# Reshaping a nanobody against LptB

The target was LptB, the ATP-binding protein of the lipopolysaccharide export system in Pseudomonadota: MTEAALETRHLAVSFGGVRATRDVSFSVAPKELVAIIGPNGAGKSTLLNLITGVLKPDSGQVLTAGKDITGWKPHHIVRAGIGRKFQVPSTFDDLSVRENIEVSVNGPGAARGGGMNVDTVLERVGLTAKADTLACNLSHGHRQWLEIGMVLALRPRVLLLDEPTAGMTPEETARTAEIARDVAQVCSVVAIEHDMSFVRALNCRTVVLHQGALLRDSDFQTISEDEEVRDIYLGRQT

The starting binder was a 114-residue nanobody, numbered sequentially along its chain: QVQLQESGGGLVQAGGSLRLSCAASGSTFDINKMGWYRQAPGKQREFVAISATSLIKYAGSVKGRFTISRDNAKNTVYLQMNSLEPEDTAVYYCNVRTLVADYWGQGTQVTVSA

Here is the predicted structure of the unmutated complex.
Amino acid sequence: MTEAALETRHLAVSFGGVRATRDVSFSVAPKELVAIIGPNGAGKSTLLNLITGVLKPDSGQVLTAGKDITGWKPHHIVRAGIGRKFQVPSTFDDLSVRENIEVSVNGPGAARGGGMNVDTVLERVGLTAKADTLACNLSHGHRQWLEIGMVLALRPRVLLLDEPTAGMTPEETARTAEIARDVAQVCSVVAIEHDMSFVRALNCRTVVLHQGALLRDSDFQTISEDEEVRDIYLGRQT
Amino acid sequence: QVQLQESGGGLVQAGGSLRLSCAASGSTFDINKMGWYRQAPGKQREFVAISATSLIKYAGSVKGRFTISRDNAKNTVYLQMNSLEPEDTAVYYCNVRTLVADYWGQGTQVTVSA
């Protein structure tokens, strides 16, 4: 039995009596693509912050490949294989796309044995044709793909994508879903989104978060037909 | 976290030289990139030079006159500025990026008189 690439066990945190994360347990298999969805305020950002070490939980655990990383500082969690573009300016605007990837491949956070081949990263994030373009001259969508590539270059075990399609056109959203699926062939991918068009394009295991708790964990088709999930997004329930 | 201390600024005549230093301390083992930016009065902060693991790059306006270097044992980055011009007058900021965060120094004033 393969160990989970990412696992939370009874994860909880409160702020001023408000339970922002309420006993969240779930696991992500190696090279699995998972979407975590929910309306704004469902606790998606808090969950990401607990996993990445920005917040320390009040109780529960976070594990990667069986290793307990609960409460570790963010840079240690990145070195343990959990990649997210996190509070860091995403690109070096005055470097080319290739140069941005090279900095990650050759940097201190790269996996043992070195980072991923630069040209392979460019191909997986769809930026081969833009390799010599300065990052500051990229469209918003292409910049997001470069950000994904910079983390992928580290060869993470798990890649966390925090609302990767914000501000994208429908065509860019569809391309981003293709990129996420391709990247999932080499590491686990967890995409955090509220945009149902992207989640539909991913068509993968979908976890629904509501009021800090896991409400559902099933295939996208089942989630898309779930009346309670629909009501939560439409605000029809109290 | 990372703390940054710049030094080496000052007043110099056109054609002169200055050497800026920026020492990083704290949690420095995963520094990805160190660099220099500058902001002239009334202008936006602009890129000057970057030193990453296998990459050094300069803004076109300073190429050939400025040299960035690092002393990794001291976690210090330097900017050697030669053939200074009045247009180089600015506050110079040290920038350090780790795997998870971006840090900026408080800046050091460089003034180049005609």

All structures and binding effects here came from computation, not experiment. The site combined helical target residues, including P74, H75, V78, E99 and V103, with loop residues such as F92, D94, L95 and P108. The nanobody's CDR1 lay against the target's H75, F92 and P108, CDR2 against L95, E99, V103 and N106, and CDR3 against P74, V78, P89 and F92. Every replacement was made in the binder, and each mutant was built on and compared with the best design so far, called the reference.

1. What L99→F did to predicted binding was weaken it greatly. The CDR3 leucine had rested against the target's V78 and G109, but the mutant could not be placed on the target reliably. A rigid ring may have been too bulky here.

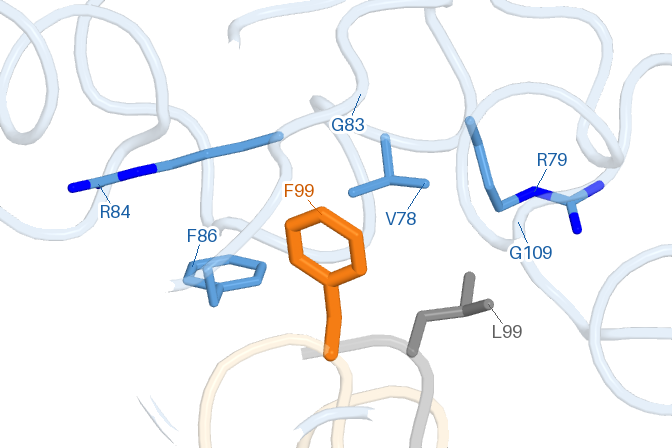
L99→F near the target's V78, R84, F86 and G109, with the old side chain gray, the new one orange and target residues blue. Only one of the repeated predictions is pictured each time, with dashes for its possible hydrogen bonds; some don't hold up in repeat predictions, and the text doesn't count them.

2. With D30→S in CDR1, the binder was predicted to hold the target more loosely. The aspartate had touched the target's H75, and the serine version gave no dependable model of the complex. A negative charge may have suited that histidine's surroundings, although no salt bridge had been modelled.

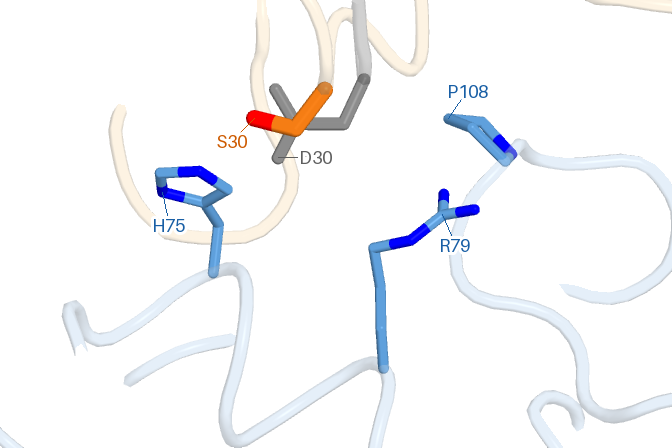
D30→S beside the target's H75, R79 and P108.

3. N32→L likely made a better binder than the reference. Both side chains at this CDR1 position leaned on the target's P108, but a proline ring is largely hydrocarbon and plausibly preferred leucine to a polar amide. This mutant became the reference.

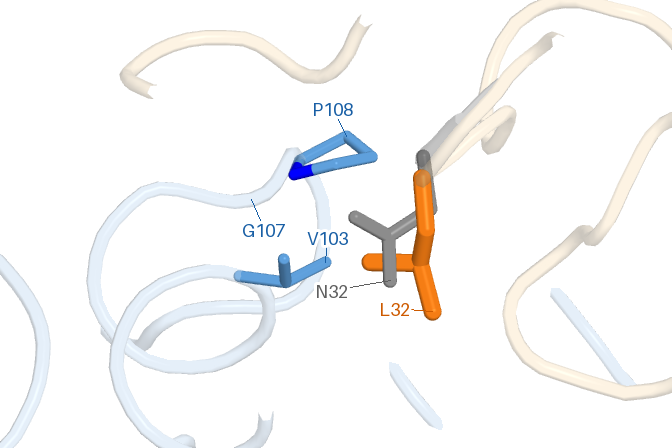
N32→L with the target's V103, G107 and P108.

4. For the V100→F mutant, computed binding strength shrank. The CDR3 valine had met only the target's P74, whereas phenylalanine also reached H75, V78 and F86. Next door, the binder's L99 lost touch with the target's G109, so the ring may have crowded its neighbour. Broader contact did not pay, and the replacement was dropped.

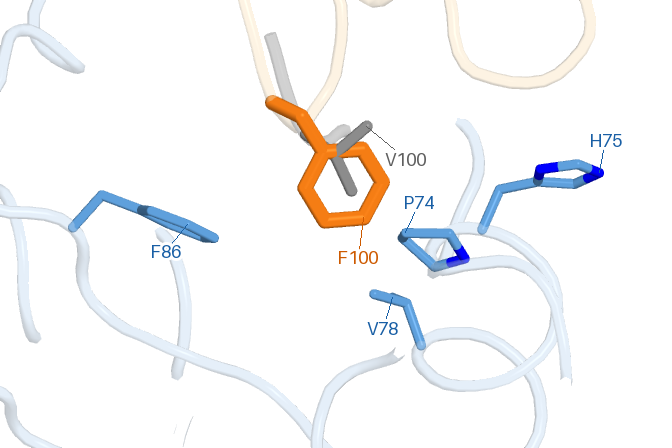
V100→F among the target's P74, H75, V78 and F86.

5. With F29→Y in CDR1, binding was likely to be comparable. Tyrosine kept the packing against the target's H75 and added a hydrogen bond to it, while the binder's I50 lost contact with the target's L95. Gain and loss may have cancelled, and F29 stayed.

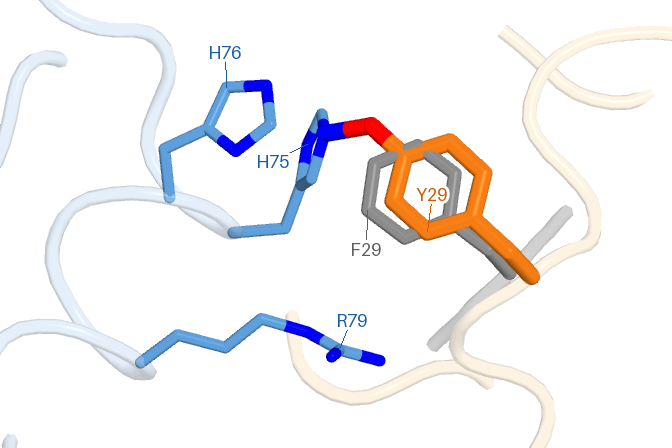
F29→Y near the target's H75, H76 and R79.

6. The D30→Y mutant showed poorer predicted binding. Tyrosine gave up the aspartate's contact with the target's H75 and lay against R79 and P108 instead. A small and a large neutral residue had now both fallen short, hinting that the charge or shape of aspartate mattered.

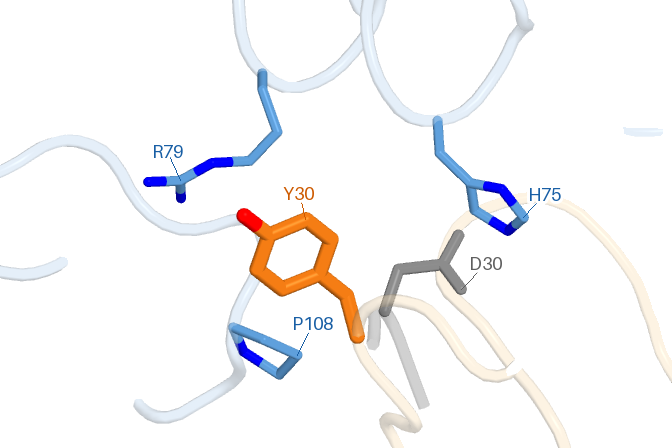
D30→Y with the target's H75, R79 and P108.

7. Together, F29→Y + L55→V + R97→L sharply weakened modelled binding. In the reference, F29 had touched the target's H75, L55 in CDR2 had covered L95 and E99, and R97 in CDR3 had lain along S90 and F92, hydrogen-bonding to the S90 backbone. No convincing complex emerged for the mutant. Since F29→Y alone had been neutral, suspicion fell on the shorter side chain at 55, the lost arginine, or both.

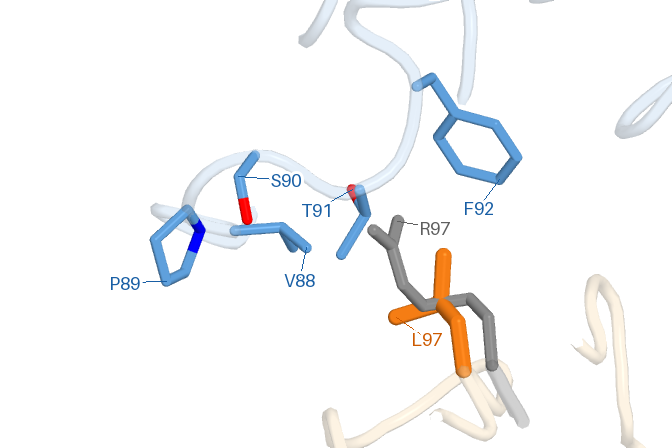
R97→L beside the target's P89, S90, T91 and F92.

8. Carrying D30→G + I31→L + L32→P, the binder was expected to grip far more loosely. These CDR1 positions had met the target's H75 and P108, with I31 only grazing the proline, and the mutant's placement was too uncertain to interpret. Glycine adds backbone freedom and proline restricts it, so the loop may have changed shape, but no single replacement could be blamed.

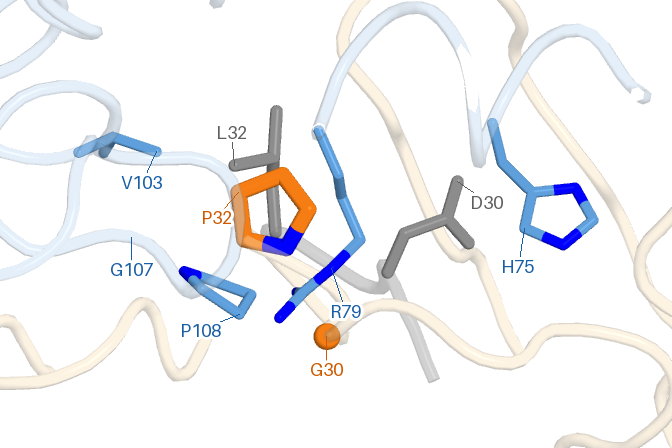
L32→P + D30→G near the target's H75, R79, V103 and P108.

9. L99→D + V100→Y + A101→G in CDR3 likely gave a poorer binder than the reference. Position 99 left the target's V78 and G109 for H75, position 100 traded packing on P74 for a hydrogen bond to H75, and position 101 made no lasting contact either way. Elsewhere, the binder's D30 reached the target's P108, and framework Y37 hydrogen-bonded to the target's D94. These gains apparently did not make up for uncovering the nonpolar P74 and V78.

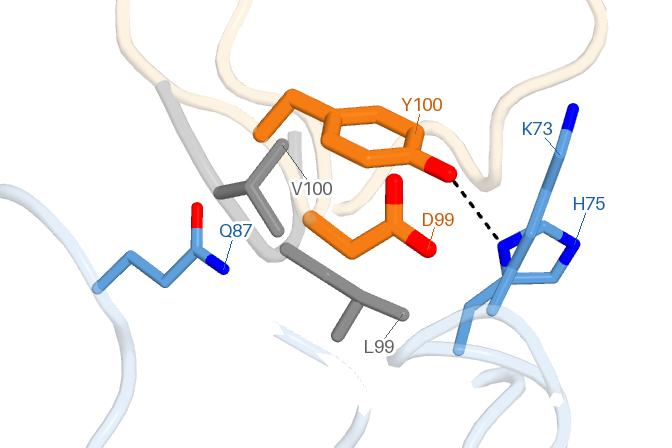
V100→Y + L99→D with the target's K73, H75 and Q87, the old binder laid onto the new pose.

10. With K33→I, predicted binding strength grew. The CDR1 lysine had touched the target's F92, and isoleucine reached both F92 and V103. Removing a charge from beside two hydrophobic side chains probably helped. This mutant, which also carried L32, became the reference.

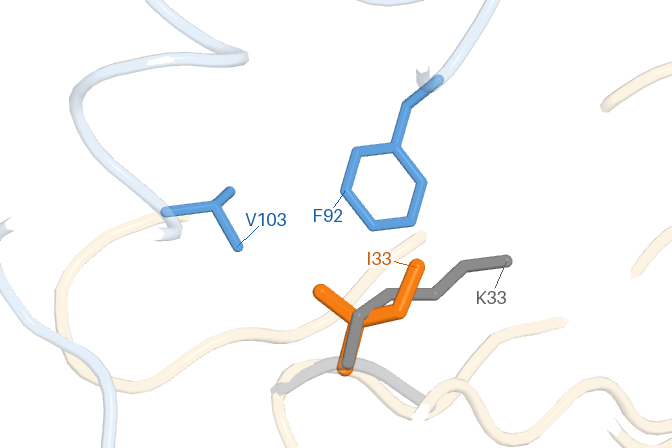
K33→I against the target's F92 and V103.

11. After K57→L in CDR2, binding was likely to be much poorer. Leucine still touched the target's L95 and E99 but could not reproduce the lysine's salt bridge to E99. The nanobody shifted: its L55 left the target's L95 and E99 for E102, its F47 picked up L95, and its L99 lost G109. The charge pair seemed to have anchored the binder's position.

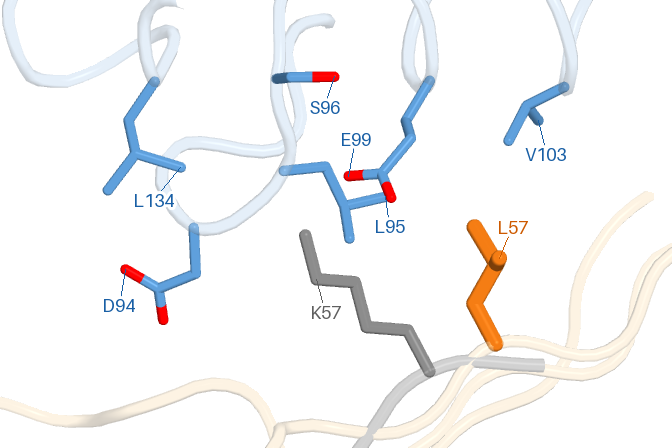
K57→L near the target's D94, L95, S96 and E99.

12. The I33→L mutant showed essentially unchanged binding in the model. Leucine kept the contact with the target's F92 and let go of V103, suggesting that nonpolar character counted for more than exact shape. I33 was retained.

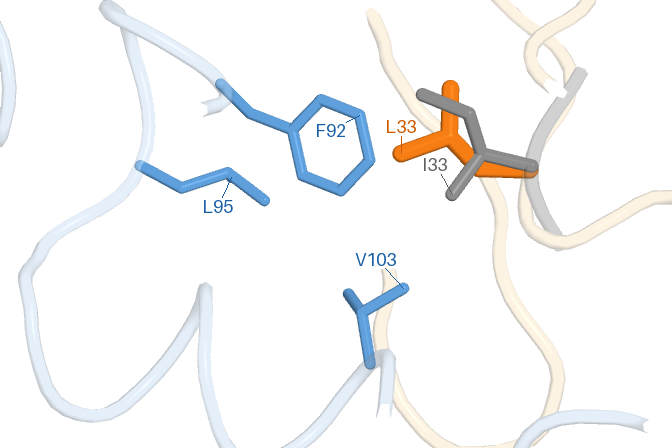
I33→L with the target's F92, L95 and V103.

13. S54→N left predicted binding about where it was. The CDR2 serine had packed against and hydrogen-bonded to the target's N106, which asparagine merely brushed. That bond apparently contributed little, and the reference stood.

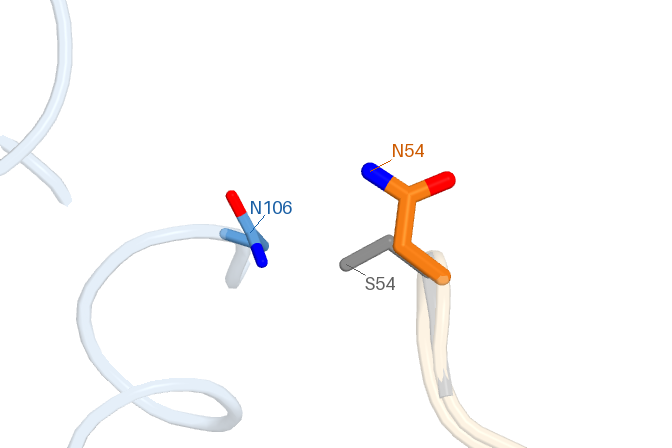
S54→N beside the target's N106.

14. With L32→I + L99→Q + V100→F, the binder was predicted to hold the target more tightly. Position 32 expanded from the target's P108 to cover F86, F92 and V103 as well. Q99 kept V78, exchanged G109 and L154 for F86, and hydrogen-bonded to the R84 backbone, while its own backbone bonded with that of the target's Q87. F100 extended from P74 onto H75 and V78, and framework Y37 gained packing and a hydrogen bond with the target's D94. V100→F had hurt on its own earlier, so a flexible, hydrogen-bonding neighbour may have helped accommodate the ring, though the credit could not be divided. All three were carried forward.

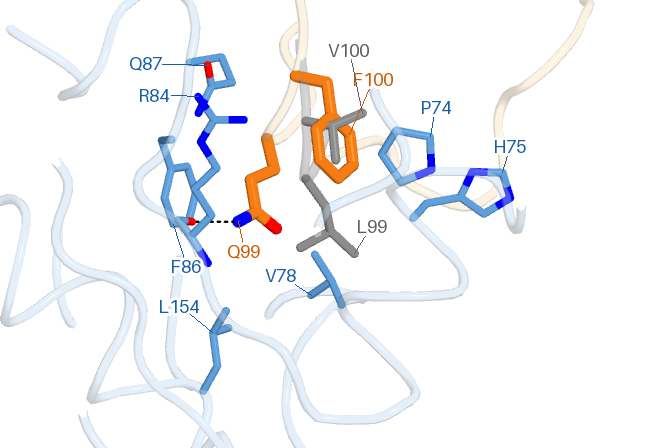
L99→Q + V100→F among the target's P74, H75, V78, R84, F86 and Q87.

15. F29→Y on this new background was likely on par with the reference. Either ring sat against the target's H75, and this time the hydroxyl formed no hydrogen bond to it. F29 stayed.

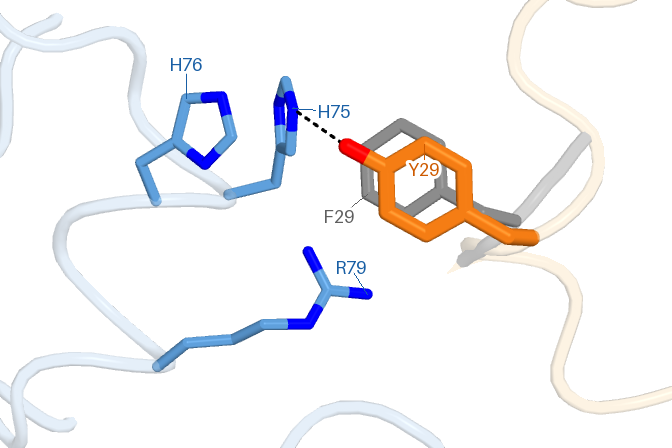
F29→Y beside the target's H75, H76 and R79.

The best design overall was mutant 14, which differed from the start by N32→I + K33→I + L99→Q + V100→F. It had a confidently modelled interface and was predicted to bind far better than the starting nanobody.

Its sequence was: QVQLQESGGGLVQAGGSLRLSCAASGSTFDIIIMGWYRQAPGKQREFVAISATSLIKYAGSVKGRFTISRDNAKNTVYLQMNSLEPEDTAVYYCNVRTQFADYWGQGTQVTVSA

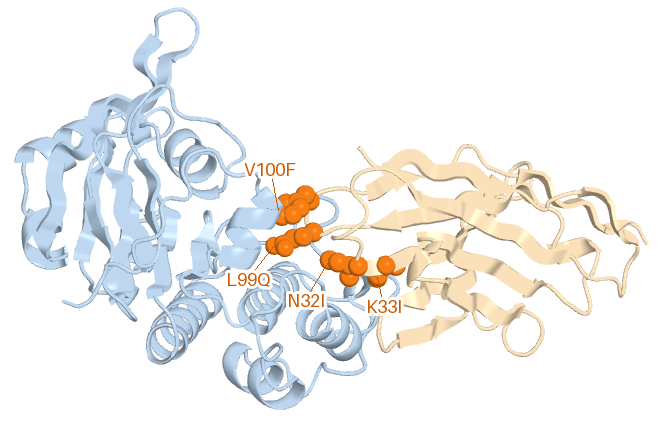
The final complex, with the target pale blue, the binder pale orange and the side chains that differ from the start as orange spheres.

For this face of LptB, the predictions favored aliphatic side chains at binder positions 32 and 33, against the target's F86, F92, V103 and P108. They also favored lysine at binder position 57, pairing with the target's E99. In CDR3, glutamine at 99 and phenylalanine at 100 did well alongside I32, bonding to the target's backbone and covering its P74, H75 and V78. Binder position 29 accepted phenylalanine or tyrosine, and 54 accepted serine or asparagine.

The predictions argued against removing the charge at binder position 57, replacing D30, or putting phenylalanine at 99, or at 100 without the accompanying changes. With less certainty, because the evidence came from combinations, they also favored keeping the binder's L55 and R97 and avoiding glycine and proline in CDR1.